# A nanobody against an Aquificaceae thioredoxin domain-containing protein

Target sequence: MWEGFEELTDKDIYDRAISGDKPAVVIFIKPEDPENERWFSLFSRLQRLYGDKVNFFYMDTSKTTSYQDLGIFVFPTVLYFRDTMELDRHDYFPSEEEVERSIRRLLRL

Starting nanobody: QVQLVESGGRLVQTGGSLRLSCAASGDTDSILLIGWFRQAPGKEREFVAAIRWGSGITYYADSVAGRFTISRDNAKNTVALQMNSLKPEDTAIYYCAAKVRDPSRPLFSYWGQGTQVTVSS

Modelled complex:
């Protein structure tokens, strides 16, 4: 389902997303959640617009535990990282305008 | 800065109950969540339970749901973990931790020193 997004594991989330060389959008999911389809549809549109400047990732929380250290207990949840800083999060289904605003913060726009 | 002090860990028998306490001090207005984590010897630390500081909404790991209850005493800036129906696999050092409102600290970033819980057969 998450075509165009890179899957993160507990071993690589810090180096690739939190402290990565590009800003990151990370979506934390449960694999069989019916909500995943509309979240993917929304973020795929933003990935097509910003994917050359922002890395888009997902994490399967059925296979990982590191999301707990980030205080994520509702799914899906999206976090926005730049230079080890969490600049935003949505623990509800955001509008496209909200997502784009958060991405613009990542890009200093 | 937030300081956290756990108390209440001890030896109990299987099926028993125990109440842990976590006292928060310092910049408690910055706290978003208080959580309990635990670590058994030779294992990775694991999440146990968390409570939102303001709203009081609670979250539990599947392994403790229905047996453990997290609560906050608003008057004392303390968080309690009531542990019932204890099993040997609950044996661990239990840590209280705080996640704060600070973009540069996305993780649970303030930790107590831990309190040992041992559940005997």
């Amino acid at each position: 389902m998450w075509e165009g997004f890179e899957e993160l594991t507990d071993k690589d989330i810090y180096d690739r997303a939190i402290s990565g060389d590009k800003p990151a959008v990370v979506i934390f999911i449960k694999p069989e959640d019916p909500e995943n389809e509309r979240w993917f549809s929304l973020f795929s549109r933003l990935q097509r617009l910003y994917g050359d400047k922002v890395n888009f990732f997902y994490m399967d929380t059925s296979k990982t535990t590191s999301y707990q250290d980030l205080g994520i207990f509702v799914f899906p949840t999206v976090l926005y990282f730049r230079d080890t800083m969490e600049l935003d999060r949505h623990d509800y289904f955001p509008s496209e305008e909200e997502v784009e605003r958060s991405i613009r913060r990542l890009l200093r726009l | 800065q937030v300081q956290l002090v756990e108390s209440g860990g001890r030896l109990v028998q299987t099926g028993g109950s125990l109440r842990l306490s976590c006292a928060a001090s310092g910049d408690t207005d910055s706290i978003l969540l208080i959580g309990w984590f635990r670590q058994a010897p030779g294992k990775e630390r694991e999440f146990v339970a968390a409570i939102r500081w303001g709203s009081g909404i609670t979250y539990y790991a599947d392994s403790v749901a229905g047996r453990f209850t997290i609560s906050r005493d608003n008057a004392k800036n303390t968080v309690a973990l009531q542990m019932n129906s204890l099993k040997p696999e609950d044996t661990a050092i239990y840590y209280c931790a705080a996640k704060v409102r600070d973009p540069s600290r996305p993780l649970f970033s303030y930790w107590g020193q831990g309190t040992q819980v041992t559940v005997s057969s």

The site on this thioredoxin domain-containing protein included a helical stretch (Gln68, Asp69, Leu70), the following loop (Gly71, Phe73) and nearby strand residues (Phe81, Glu86). The nanobody met it with all three complementarity-determining regions (CDRs) and part of its framework. All structures and effects on binding described here were computed, not measured.

Each mutant was built on the running best, initially the starting nanobody, and compared with it. Mutations always refer to the binder, and both chains are numbered sequentially, without an antibody numbering scheme.

## Contacts with the target's loop and strands

Lys99Asp changed a CDR3 lysine that lay against target Leu70 and Gly71 and formed a salt bridge with Glu86, close to the like-charged Arg89. This mutant was predicted to fall far short of the running best, and no reliable pose emerged. A short, acidic side chain probably suited neither the leucine nor the glutamate.

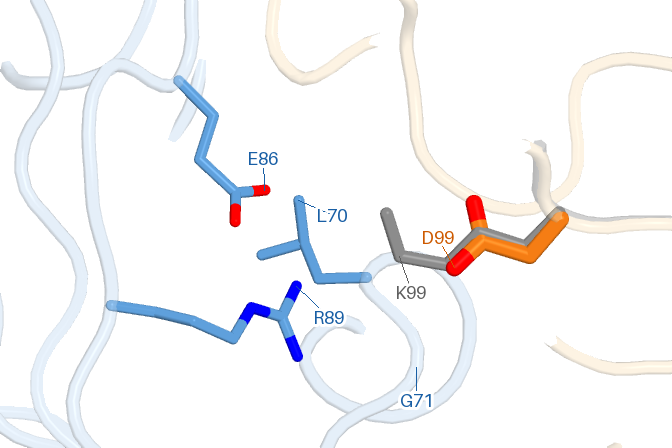
Lys99Asp overlaid on the earlier pose, with the old side chain gray, the new one orange, and target Leu70, Gly71, Glu86 and Arg89 blue. In every panel, a dashed line is a polar contact in that particular model; some don't hold up in repeat predictions, and the text doesn't count them.

Tyr59Asp removed a CDR2 ring that rested on target Phe73. It left a much weaker predicted binder, with no dependable placement on the target. A carboxylate prefers water and was plausibly a poor neighbor for phenylalanine.

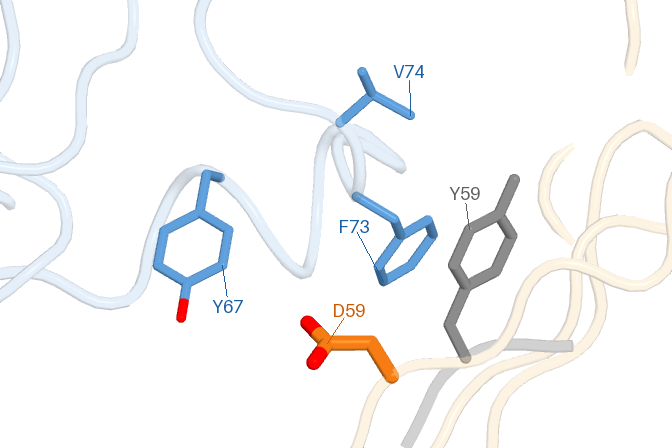
Tyr59Asp with target Tyr67, Phe73 and Val74.

Pro106Thr replaced the CDR3 proline touching target Phe81. The computed result was a large setback, again without a trustworthy pose. Proline offers a compact nonpolar surface and restrains the backbone, and either property may have mattered.

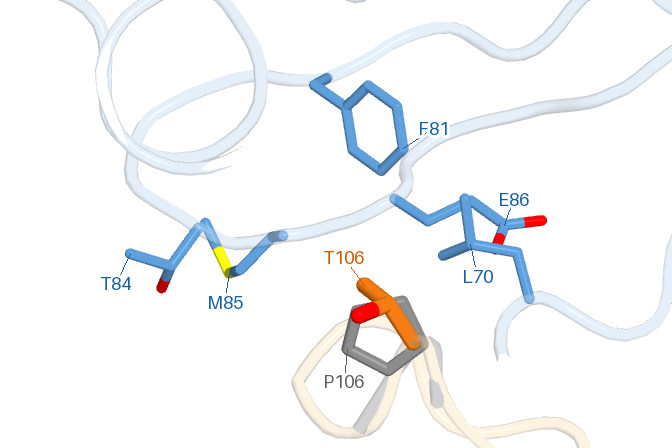
Pro106Thr with target Leu70, Phe81 and Thr84 to Glu86.

## The helical face and the binder's periphery

Val100Leu + Leu107Phe altered two CDR3 residues: Val100 had no persistent target contact, while Leu107 touched target Asp69 and Leu70. With both applied, predicted binding was enhanced, and this mutant became the running best. Phe107 kept those partners and also reached target Tyr14 and Ile18. Leu100 stayed off the target, and binder Leu33 lost touch with target Gly71. The wider hydrophobic contact was an attractive explanation, although the mutations were not separated.

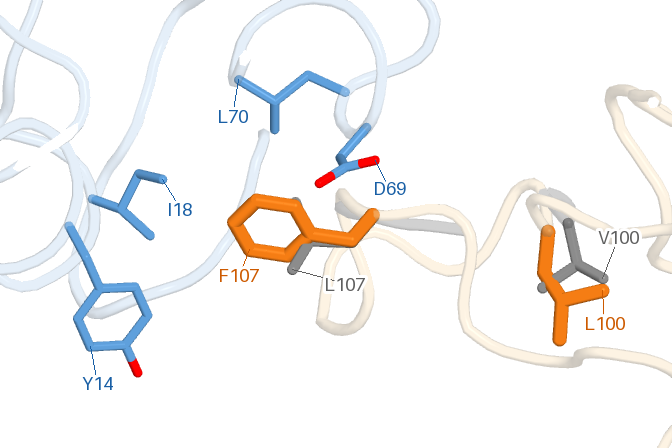
Val100Leu + Leu107Phe with target Tyr14, Ile18, Asp69 and Leu70.

Tyr59Lys + Phe107Trp changed the tyrosine then touching target Phe73 and Val74, along with the ring on the helical patch. Modelled recognition was far poorer than in the running best, and the pose was uncertain. Charge beside target Phe73, excess bulk at binder position 107, or both could have been responsible.

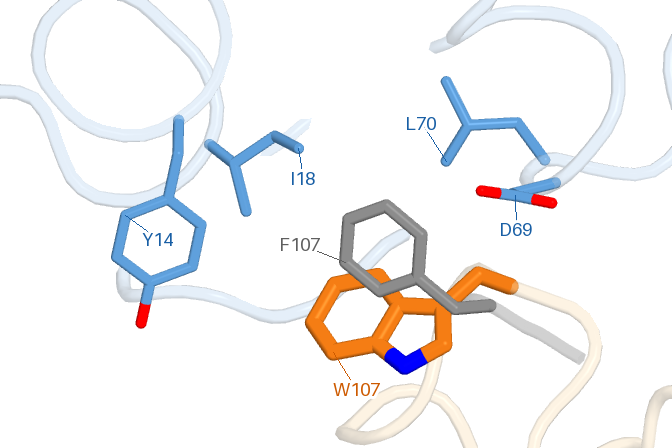
Phe107Trp with target Tyr14, Ile18, Asp69 and Leu70.

Leu32Asp affected a CDR1 residue with no lasting hold on the target. The mutant was predicted to outbind the running best and took its place. Asp32 made no lasting contact either, so the interface did not explain the gain.

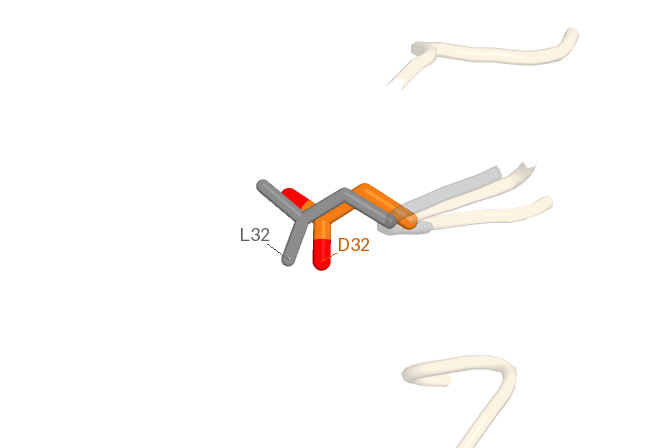
Leu32Asp, with no target residue close enough to draw.

## Around target Asp69 and Phe73

Phe107Leu + Phe108Asp removed two adjacent CDR3 rings. Phe107 covered the helical patch, while Phe108 lay against target Asp69 and Phe73 and shared a backbone hydrogen bond with Asp69. The pair left a far weaker binder in the model. Leu107 still reached target Tyr14, Ile18 and Leu70, but Asp108 only grazed Asp69. Amid other rearrangements, binder Arg45 lost its salt bridge to target Asp69, which suggested repulsion between the two aspartates.

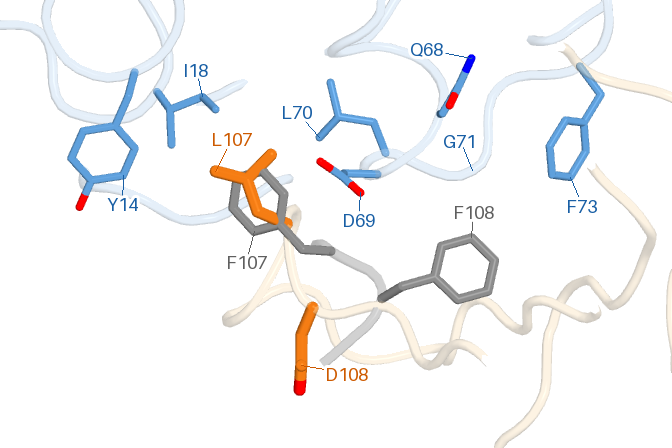
Phe107Leu + Phe108Asp with target Tyr14, Ile18, Gln68 to Gly71 and Phe73.

Phe108Asp alone changed just the ring bridging target Asp69 and Phe73. This too was a large predicted setback, and no credible pose remained. The single mutation was thus sufficient for a severe loss, probably because it both removed packing and brought like charges together.

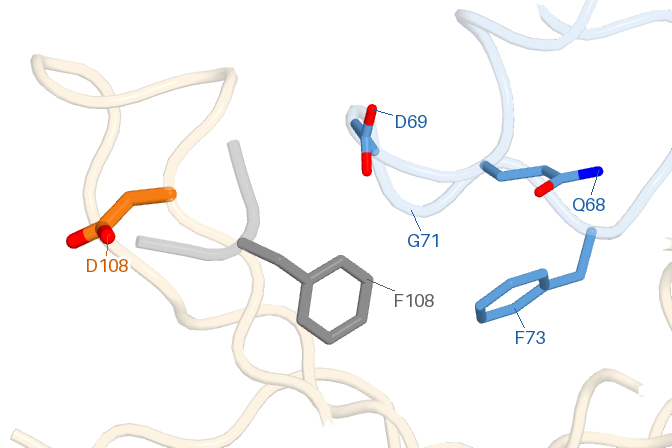
Phe108Asp with target Gln68, Asp69, Gly71 and Phe73.

Tyr59Trp + Lys99Leu altered the ring on target Phe73 and the lysine that now touched target Leu70, near Arg89. Predicted binding was roughly maintained, and the running best stood. Trp59 still met target Phe73, whereas Leu99 merely brushed Asp69, Leu70 and Gly71. Binder Ser104 gained target Met85, and binder Leu33 lost Phe73. The lysine's charge appeared dispensable in this combination.

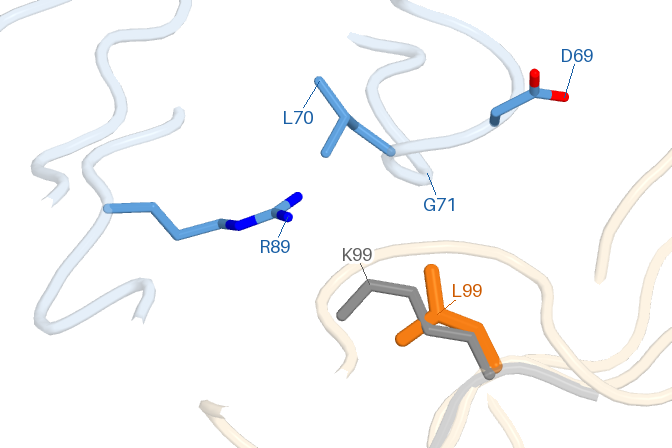
Lys99Leu with target Asp69, Leu70, Gly71 and Arg89.

Tyr59Ala + Phe108Leu shrank two residues that both touched target Phe73. Computed recognition was poorer than in the running best. Ala59 still reached the target ring, but Leu108 held only Asp69, backbone hydrogen bond included, and binder Arg45 lost its salt bridge. Thinner coverage of target Phe73 was a likely cause, though neither mutation could be singled out.

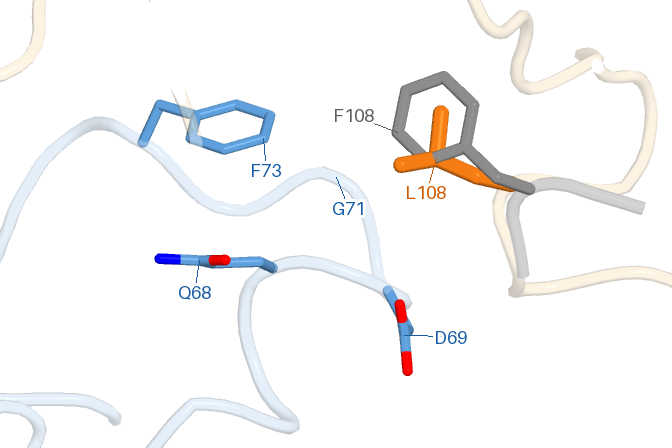
Phe108Leu with target Gln68, Asp69, Gly71 and Phe73.

## CDR3 between strand and helix

Pro103Tyr replaced a proline that leaned on target Met85 and made a backbone hydrogen bond with Glu86. The mutant was predicted to underperform the running best. Tyr103 preserved the bond but lost the methionine contact, suggesting that the compact proline fitted this strand better.

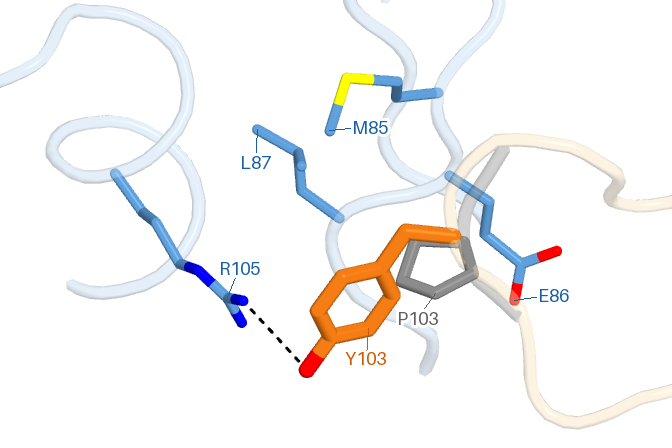
Pro103Tyr with target Met85, Glu86, Leu87 and Arg105.

Phe108Leu, this time alone, removed the ring on target Asp69 and Phe73. It left a weaker predicted binder. Leu108 again kept Asp69 and lost Phe73, and a new hydrogen bond from binder Arg52 to the backbone of target Gly71 did not compensate. Hydrophobicity alone seemed insufficient without the ring's reach.

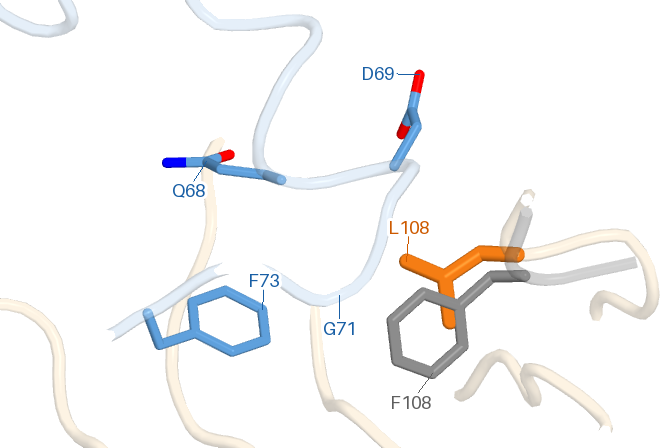
Phe108Leu with target Gln68, Asp69, Gly71 and Phe73.

Pro106Tyr enlarged a residue by then touching target Leu70, Phe81 and Glu86. The modelled outcome was a setback. Tyr106 added target Ile18, but binder Phe107 lost both Ile18 and Leu70. The two rings apparently competed for one surface and, as with threonine, proline's backbone restraint was gone.

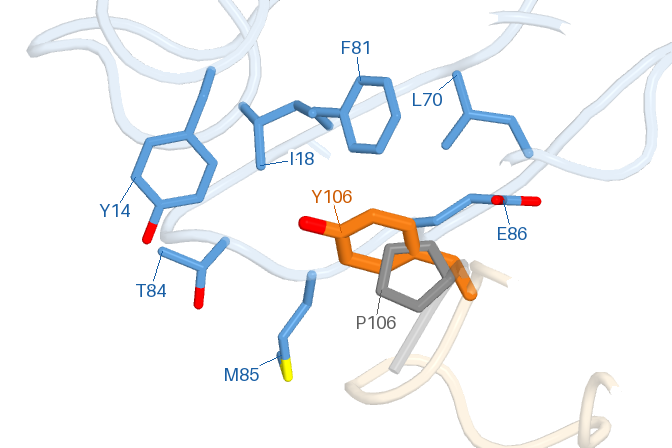
Pro106Tyr with target Tyr14, Ile18, Leu70, Phe81 and Thr84 to Glu86.

Arg105Leu changed a CDR3 residue without a regular partner on the target. Predicted binding was enhanced, and the mutant became the running best. Leu105 found no partner either, and binder Pro106 slipped off target Leu70, so contacts did not account for the improvement.

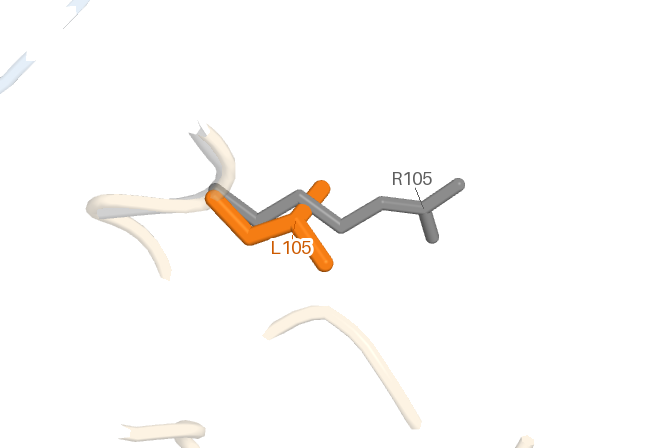
Arg105Leu, with no target residue within drawing range.

Arg101Ser removed another CDR3 arginine that had no stable target contact. Computed recognition was about equal to that of the running best, and the mutation was not kept. Ser101 also stayed clear of the target; removing positive charge was evidently no general recipe.

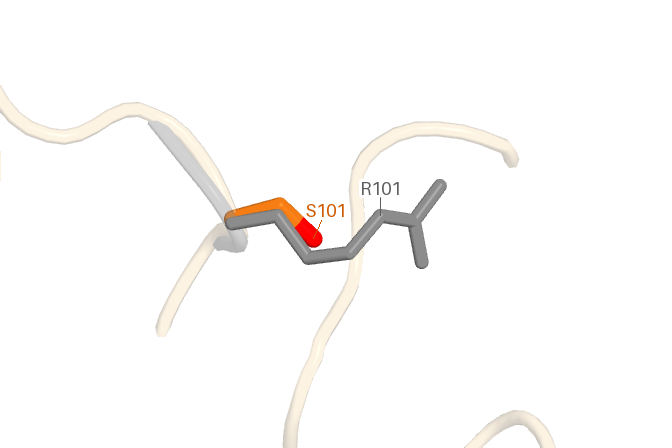
Arg101Ser, with no target residue near enough to show.

## The hydrophobic surfaces and their margins

Phe107Gly removed the side chain spanning target Tyr14, Ile18, Asp69 and Leu70. This binder was predicted to underperform the running best. Gly107 scarcely met target Asp69 and Leu70, and binder Pro106 lost target Phe81. The ring probably both covered the patch and helped position its neighbor.

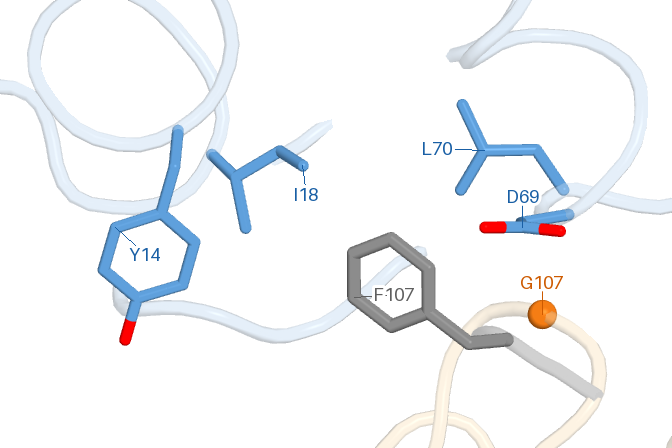
Phe107Gly with target Tyr14, Ile18, Asp69 and Leu70.

Lys99Met exchanged the lysine touching target Leu70, near Arg89, for an uncharged chain of similar shape. It gave a weaker binder in the prediction. Met99 retained target Leu70 and binder Pro106 gained Glu86, but binder Phe107 lost Tyr14. Since leucine had been tolerated alongside Trp59, a shift of the loop seemed a better explanation than lost charge alone.

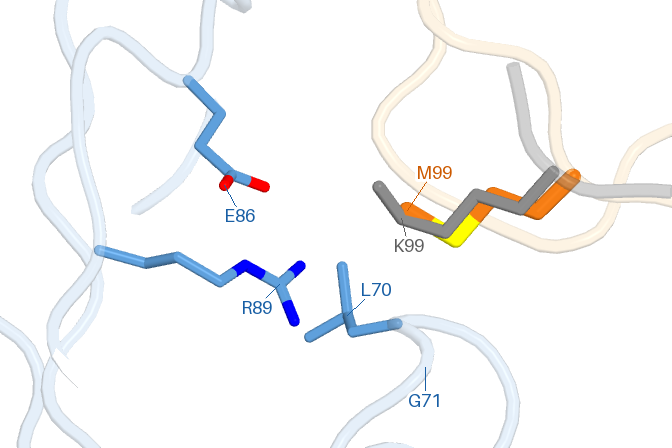
Lys99Met with target Leu70, Gly71, Glu86 and Arg89.

Tyr59Trp, now by itself, enlarged the ring resting on target Phe73. The predicted change was essentially neutral, and tyrosine was retained. Trp59 kept the same partner, so its extra surface apparently added nothing.

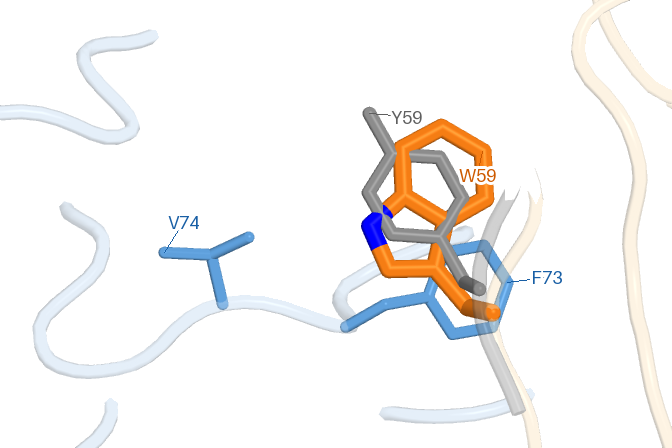
Tyr59Trp with target Phe73 and Val74.

Ile57Gly + Leu105Gln altered a CDR2 and a CDR3 residue, neither in sustained contact with the target. Modelled binding was approximately maintained, and the running best was unchanged. Both replacements also stayed off the target, hinting that the earlier gain at binder position 105 did not require leucine specifically.

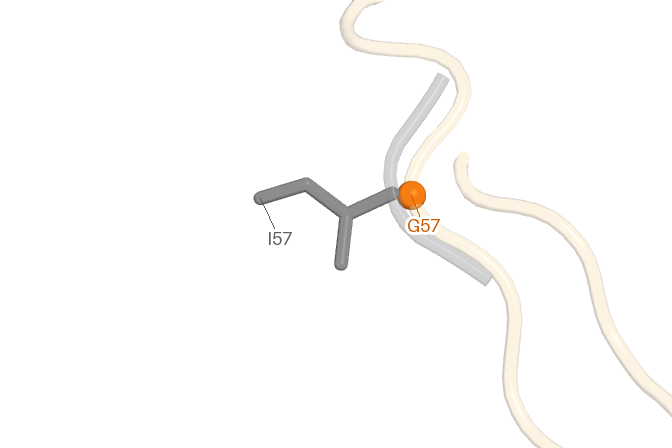
Ile57Gly + Leu105Gln, with no target residue close enough to draw.

## The interface as a whole

The best design overall carried Leu32Asp + Val100Leu + Arg105Leu + Leu107Phe. It was predicted to bind far better than the starting nanobody, with moderate confidence in the modelled interface.

Final nanobody: QVQLVESGGRLVQTGGSLRLSCAASGDTDSIDLIGWFRQAPGKEREFVAAIRWGSGITYYADSVAGRFTISRDNAKNTVALQMNSLKPEDTAIYYCAAKLRDPSLPFFSYWGQGTQVTVSS

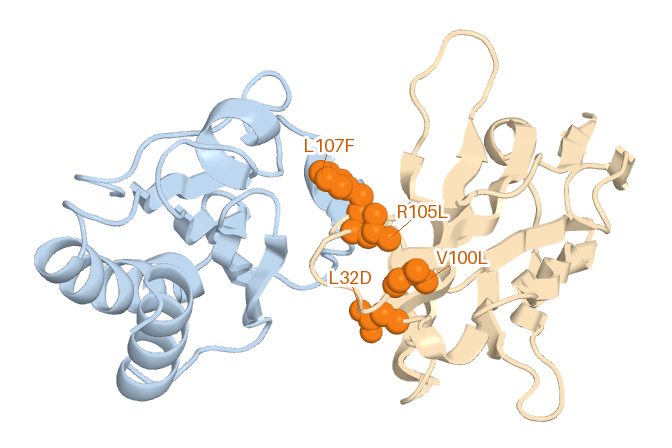
The final complex, with the target pale blue, the binder pale orange and the side chains that differ from the start as orange spheres.

The predictions favored two aromatic anchors in CDR3: Phe107 across target Tyr14, Ile18, Asp69 and Leu70, and Phe108 on target Asp69 and Phe73. Binder Leu33, Phe47, Ala50 and Tyr59 completed the nonpolar surround of target Phe73, with tryptophan equally acceptable at position 59. Proline was preferred at binder positions 103 and 106, beside the target's strands. Polar support came from backbone hydrogen bonds to target Asp69 and Glu86 and from the salt bridge between binder Arg45 and target Asp69.

Lysine remained a sound choice at binder position 99, although leucine was tolerated in one combination. Away from the contacts, the predictions favored aspartate at 32 and leucine over arginine at 105, for unclear reasons. They disfavored aspartate at 59, 99 or 108, glycine at 107, leucine at 108, and tyrosine in place of either proline.